# An antibody Fv against a ChsH2 C-terminal OB-fold protein

An arginine flanked by two cysteines is the most distinctive residue of the binding site on the target, a ChsH2 C-terminal OB-fold domain-containing protein from Pseudomonadota. The site combines largely nonpolar strands with loops bearing several charges. All structures and binding effects described here are computed predictions, not experimental observations.

Target sequence: MTLPLLKPALYRAEGTPGEPGRPALLGGACRCGHTFFPWQTYGCERCGGHGDALTPLALGGRGTVESSAVVHLHPAADRLTPFTIAAIRLDDGPVVRTLVTRQDGDAPLTPGDRVVAVLVQAGDASDLRFTRAD

Starting Fv: VH: QVQLVQSGAEVKKPGASVKVSCKASGYTFYDYSIHWVRQAPGQGLEWMGYIFALFDMIKYNEKFKGKATMTSDTSASTAYMELSSLRSDDTAVYYCARLNPRRGVLEYWGQGTTVTVSS VL: DIVMTQSPSTLSASVGDRVTITCKASQSIGNYVAWYQQKPGKAPKLLISDSNKLYSGVPSRFSGSGSGTEFTLTISSLQPDDFATYFCQQYESYPFTFGQGTKLEIK

Modelled complex:
Amino acid sequence: MTLPLLKPALYRAEGTPGEPGRPALLGGACRCGHTFFPWQTYGCERCGGHGDALTPLALGGRGTVESSAVVHLHPAADRLTPFTIAAIRLDDGPVVRTLVTRQDGDAPLTPGDRVVAVLVQAGDASDLRFTRAD
Amino acid sequence: QVQLVQSGAEVKKPGASVKVSCKASGYTFYDYSIHWVRQAPGQGLEWMGYIFALFDMIKYNEKFKGKATMTSDTSASTAYMELSSLRSDDTAVYYCARLNPRRGVLEYWGQGTTVTVSS
Amino acid sequence: DIVMTQSPSTLSASVGDRVTITCKASQSIGNYVAWYQQKPGKAPKLLISDSNKLYSGVPSRFSGSGSGTEFTLTISSLQPDDFATYFCQQYESYPFTFGQGTKLEIK
């Protein structure tokens, strides 16, 4: 798949050493040890460090579901399919909230489930989703 | 294992230039900044600057602006530093080092490249 | 630029001694001090970060302390492998700056 990334400022196709086969998320670290997503220079939410205290950091695309919700839309309106939003704690630290995708027949996501990042086709681009690890 | 392997020693005449390389392995090169530090004979360490390919960031110590030019080749996992208009006081060992973003410290170091400038 | 002033410049000691090296910053730098060991012909090797946090694989006889402007590196019982040059470094802000070094010699 060679489609361009939909949001190249937020993630990339190339993995990290800990997750070489998965897309990576473009975050940051503070020298106090806190990690965050996305990359920004305004300040560390843990210690208030800013500027030179912050360094960009690629985050591995593996994590654990903290919460999820299935959003159902009224079918008579626009016939939208249900979709799942999850709060995922990345193994590298930050919690991200994003769309997840499931295979047909999979049970709903529950807290504690392991998930991994994948790139999916979104029109003429690739976009990031999380899916059950297995 | 993270490794930084630098190019070999160089002997140059005043006025010449030199390009030192720092080849990285064991991690994704462009995801981490590479810092350059020099050590003149019998002297302490001086931070020269860094290059961070992923975010197109380069920062020079003001002392070395105009002397040093930092570049990288992501496809070769290699950082470069070029020194121009060499003088005898540019004689030093030049190190590359990778910063640990979670600590803010220079964690992994290359073996050093000796540059000797003599008439 | 933040100036790091290290003392002593040279320290003679015997195996088993307790040694202390100090480093003063020209302004408050919180706890953002690292300590490095360097042997002749070798690159510096990280010993301590955050003033007092021992780096992985470094022997527990090394310790650091201090905050603000004054910092120390202590070796509690000197071993033959510890004869080297030691540098402090601030990383509170760029440019990073180093102390001038302390050469630890066998008596």

Numbering runs sequentially along each chain. Binder residues are labelled VH or VL, and unlabelled residues belong to the target. Each variant is compared with the parent sequence, the best design up to that point.

(1) By the model's reckoning, the VL Y32→K/Y91→D variant binds more weakly than the parent sequence. In the parent, VL Y32 of CDR-L1 lies against R31, while VL Y91 of CDR-L3 makes a backbone hydrogen bond to the same arginine. The variant has no reliable pose. Lysine may repel R31, but the two substitutions cannot be judged separately.

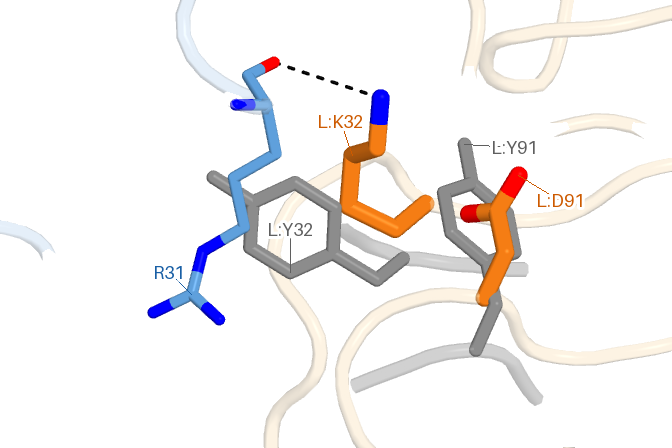
VL Y32→K/Y91→D is shown beside R31, with old side chains gray, new ones orange and target residues blue. These views use one predicted model apiece and draw its polar contacts as dashes; only those that persist from model to model count as bonds in the text.

(2) Once VL S93→Y is made, the predicted interaction is undermined. This CDR-L3 serine only grazes R31 and D52, and with tyrosine the Fv cannot be placed confidently. There may be too little room for a ring.

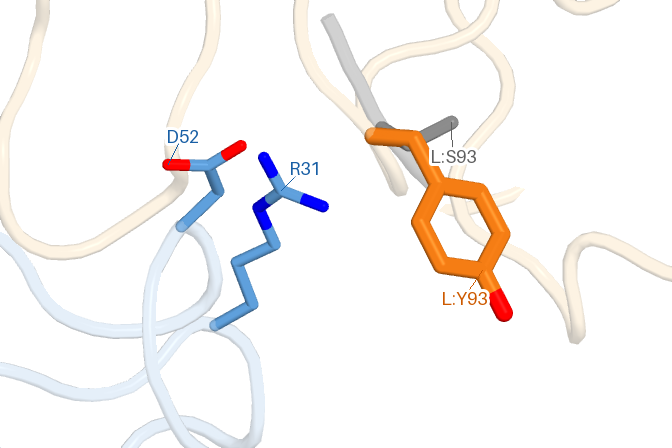
VL S93→Y is shown with R31 and D52.

(3) On this prediction, VH Y32→N/F55→V would make little difference to binding, and the parent sequence is kept. Neither side chain at VH 32, in CDR-H1, touches the target steadily. In CDR-H2, valine keeps the phenylalanine's contact with P56 but loses W39, suggesting that the tryptophan contact is dispensable in this background.

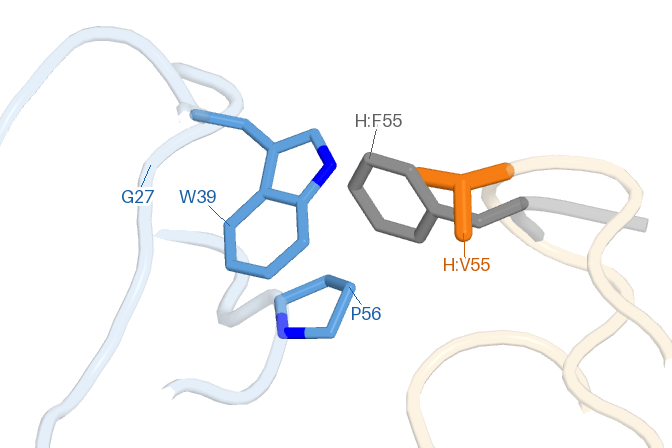
VH F55→V is shown with G27, W39 and P56.

(4) In this model, VH L99→S appears to leave the Fv worse at binding. The CDR-H3 leucine rests on T55, whereas the serine variant yields no dependable pose. A small polar group probably cannot replace the leucine's nonpolar packing.

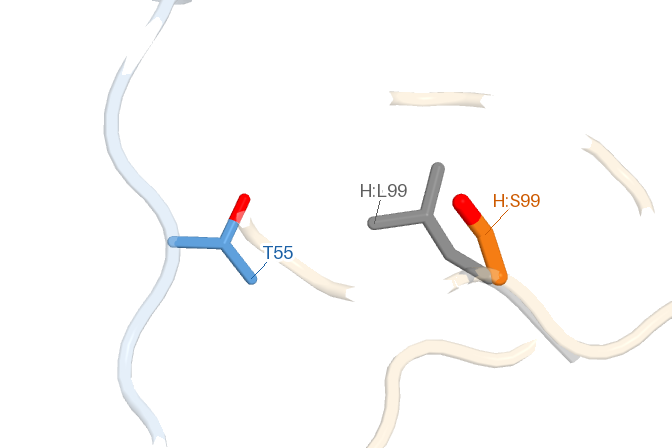
VH L99→S is overlaid on the earlier design's pose beside T55.

(5) The VH R102→H variant is computed to be a stronger binder, and becomes the parent sequence. The CDR-H3 arginine forms a main-chain hydrogen bond with G33 and engages both the charge and the backbone of D92. Histidine instead packs against A29 and G33 and hydrogen-bonds to T35. The fit of a compact polar ring seems to outweigh the lost salt bridge here.

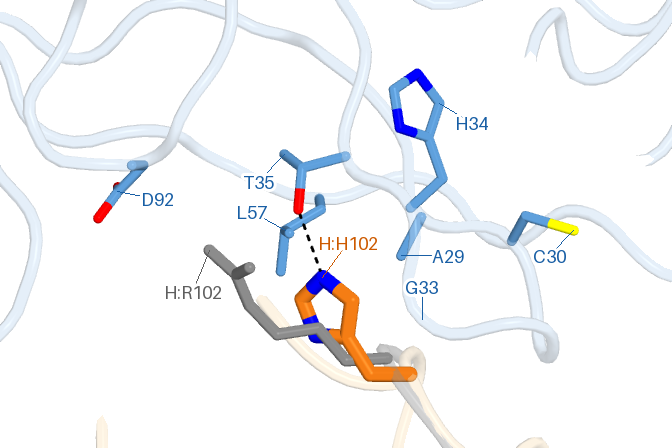
VH R102→H is shown with A29, G33, T35, D92 and their neighbours.

(6) With VL Y32→D in place, the modelled interaction is severely undermined. The tyrosine's packing against R31 gives way to an uncertain pose. Although aspartate complements arginine in charge, it probably offers too little surface to lie along that side chain.

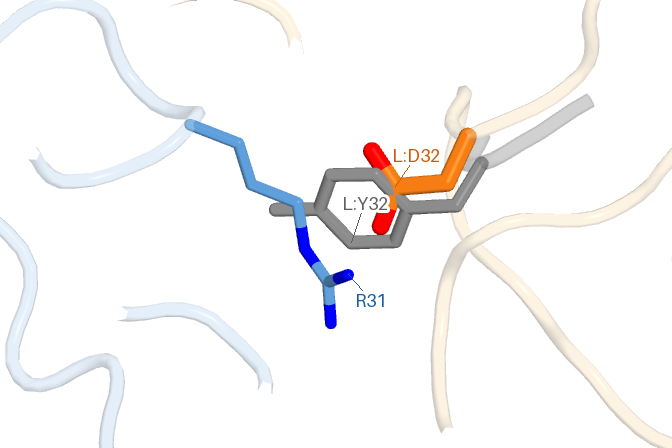
VL Y32→D is shown with R31.

(7) On this prediction, VL E92→W would make binding much weaker. The CDR-L3 glutamate makes a backbone hydrogen bond to R31, and no trustworthy pose emerges for its replacement. The indole may crowd the loop, and removing a negative charge near the arginine may add to the cost.

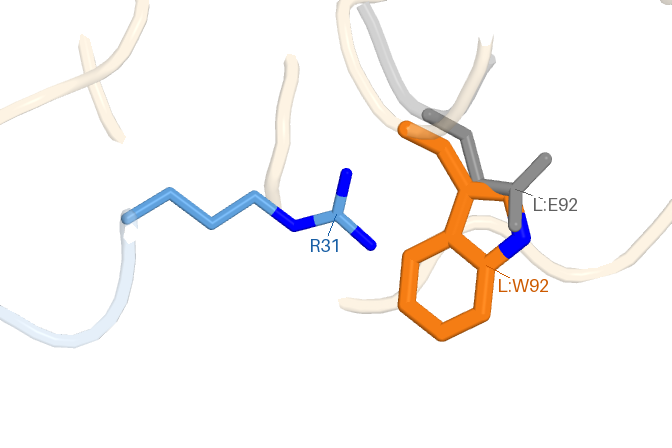
VL E92→W is shown with R31.

(8) In this model, VH H102→L/VL Y91→W appears to leave the Fv far worse at binding. The histidine contacts A29, G33 and T35, and the tyrosine both packs against R31 and makes a backbone hydrogen bond to it. Leucine cannot reproduce the hydrogen bond to T35, and tryptophan adds bulk, but the pose is unresolved and either change could be responsible.

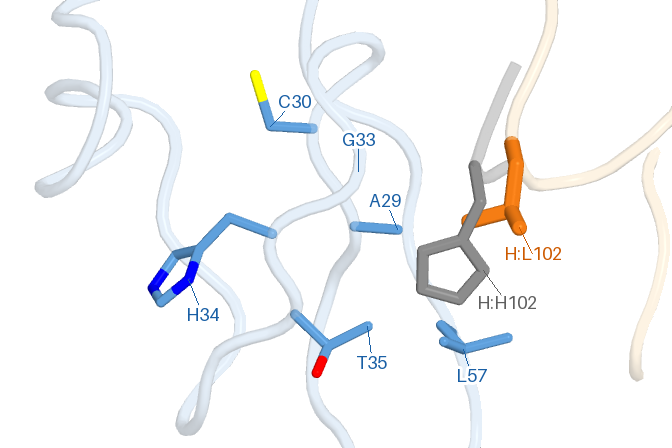
VH H102→L is shown with A29, G33, T35 and their neighbours.

(9) By the model's reckoning, the VL Y32→Q variant is a much weaker binder than the parent sequence. With the ring against R31 removed, the complex is no longer modelled confidently. Glutamine is uncharged and fairly long, but its amide may be too polar for this packing role.

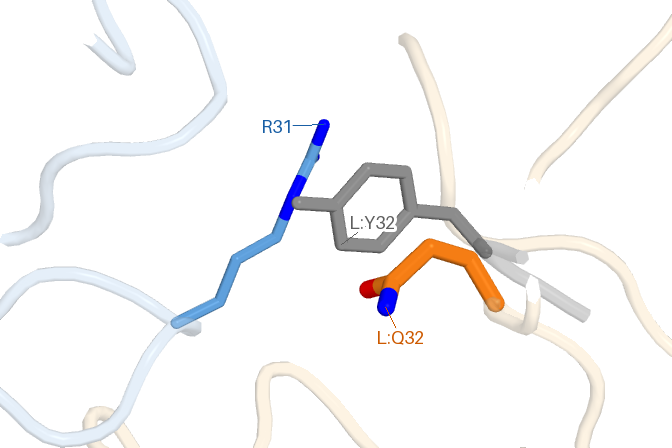
VL Y32→Q is shown with R31.

(10) Once VH F52→W/VL Y32→Q is made, the predicted interaction is greatly weakened. The parent sets VH F52, in CDR-H2, against P56 and VL Y32 against R31, while the variant has no reliable placement. Because the glutamine is so damaging alone, the tryptophan's effect remains unknown.

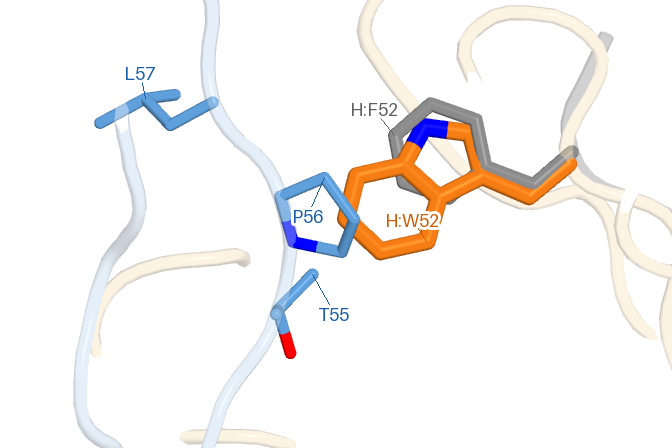
VH F52→W is overlaid on the earlier design's pose beside T55, P56 and L57.

(11) On this prediction, VH Y30→K/D31→L would make binding much stronger, and both CDR-H1 substitutions are carried forward. The tyrosine contacts R12 and hydrogen-bonds to E14, whereas lysine forms a salt bridge with E14. Leucine gives up the aspartate's salt bridge with R12 to lie against G15, T16, P17 and A58. Nearby, VH L54 gains packing with R12 and A58 and a backbone hydrogen bond to R12, while VH T28, VH P101 and VH H102 lose contact with P17, T35's neighbour at the site T55, and A29, respectively. Charge pairing and broader nonpolar burial plausibly explain the gain, though neither substitution is isolated.

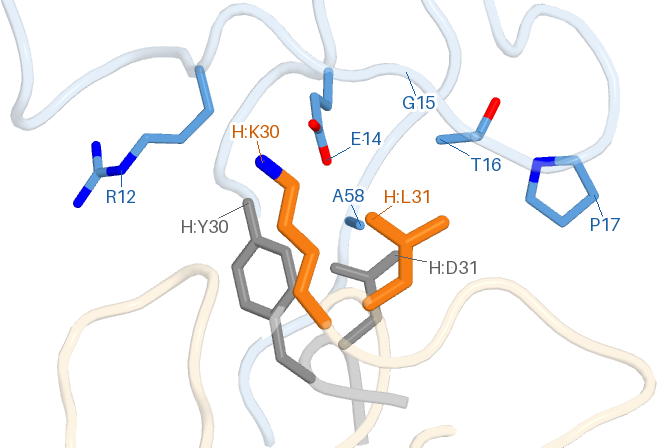
VH Y30→K/D31→L is shown with R12, E14, G15, T16, P17 and A58.

(12) In this model, VH D56→Q appears to impair binding severely. The CDR-H2 aspartate forms a salt bridge with R12 that a neutral amide cannot retain, and the pose becomes uncertain. This charge may matter especially now that VH 31 no longer pairs with R12.

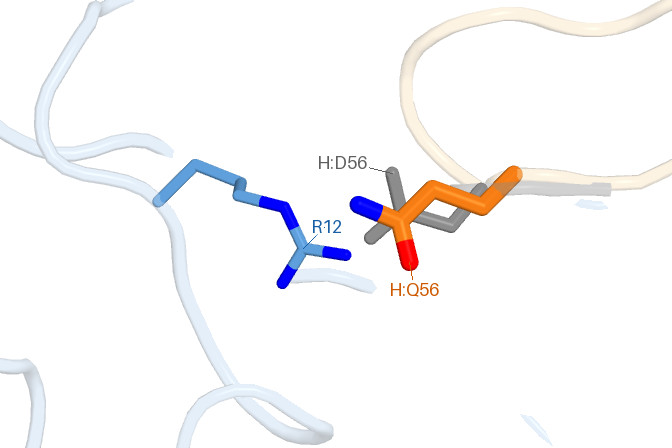
VH D56→Q is shown with R12.

(13) The VH L54→W/VL E92→D variant is computed to be a far weaker binder. In CDR-H2, tryptophan keeps the leucine's packing with R12, L26 and A58 and adds E14 and A24, but loses the backbone hydrogen bond to R12. Aspartate gains a salt bridge and a backbone hydrogen bond with R31, which the glutamate only brushes in this parent. Elsewhere, VH T28 and VH P101 regain their contacts, while VH L31 loses A58 and VH F55 loses W39. These mixed changes do not explain so large a decline.

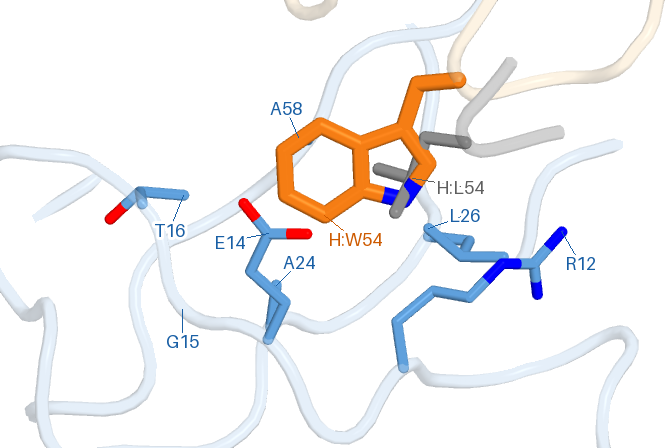
VH L54→W is shown with R12, E14, A24, L26, A58 and their neighbours.

(14) Once VL Y32→M is made, the predicted interaction is roughly preserved, and the parent sequence stands. Methionine lies against R31 as tyrosine does, although VH L31 loses contact with P17. Set beside the aspartate and glutamine variants, this suggests that the position needs nonpolar surface, which need not be aromatic.

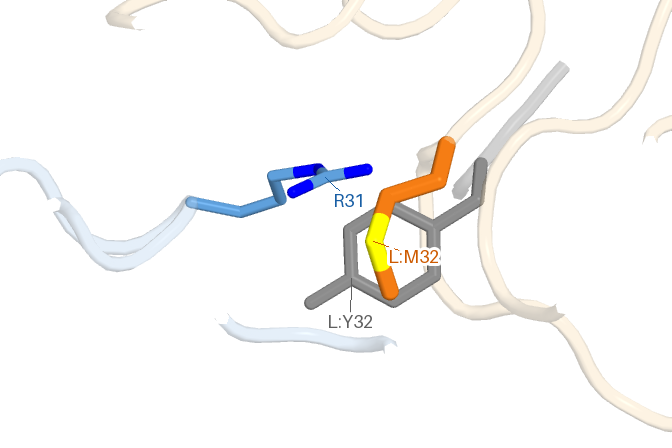
VL Y32→M is shown with R31.

(15) On this prediction, VH H102→R/G104→R would make binding stronger, and both substitutions are retained. The histidine by now rests only on L57, and arginine keeps that contact while restoring the salt bridge and hydrogen bond to D92. Further along CDR-H3, a glycine that scarcely reaches R31 becomes an arginine that packs against T55 and hydrogen-bonds to it and to the D52 backbone. VH M57 gains contact with W39, and VL E92 gains packing and a salt bridge with R31 as VL Y91 releases it. The new polar contacts may account for the gain, but neither arginine can be credited alone.

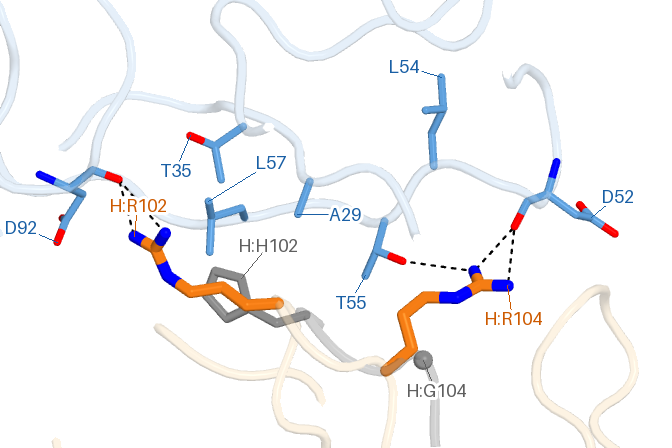
VH H102→R/G104→R is shown with D52, T55, L57, D92 and their neighbours.

The best design overall is variant 15, which is predicted to bind far more strongly than the starting Fv and has a confidently modelled interface. Its net substitutions are VH Y30→K/D31→L/G104→R, since VH 102 returns to arginine.

Final Fv: VH: QVQLVQSGAEVKKPGASVKVSCKASGYTFKLYSIHWVRQAPGQGLEWMGYIFALFDMIKYNEKFKGKATMTSDTSASTAYMELSSLRSDDTAVYYCARLNPRRRVLEYWGQGTTVTVSS VL: DIVMTQSPSTLSASVGDRVTITCKASQSIGNYVAWYQQKPGKAPKLLISDSNKLYSGVPSRFSGSGSGTEFTLTISSLQPDDFATYFCQQYESYPFTFGQGTKLEIK

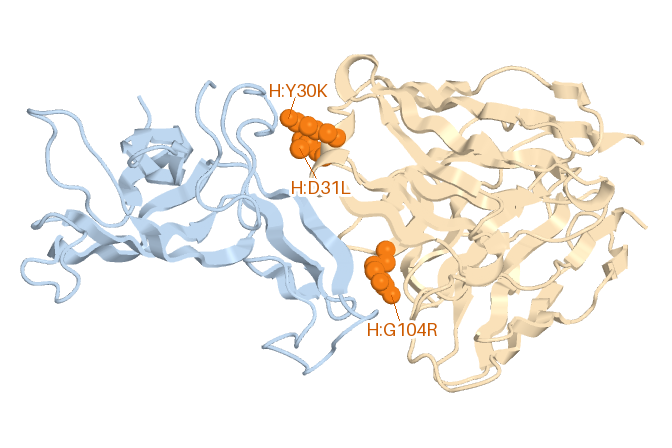
The final complex is shown with the target pale blue, the binder pale orange and side chains that differ from the start as orange spheres.

The predictions favor a binder that covers the target's nonpolar residues and pairs with the charges around them. Leucines at VH 31 and VH 54 meet A58 and nearby residues, while hydrophobic side chains at VH 52, 55 and 57 cover P56. The preferred charges are lysine at VH 30 near E14, aspartate at VH 56 against R12 and glutamate at VL 92 against R31. In CDR-H3, arginines at VH 102 and VH 104 together reach D92, D52 and T55, although histidine is preferred at VH 102 in the starting background. VL 32 is best served by tyrosine or methionine lying along R31. The predictions disfavor aspartate or glutamine there, serine at VH 99, loss of charge at VH 56, and bulky aromatic residues at VL 92 or VL 93.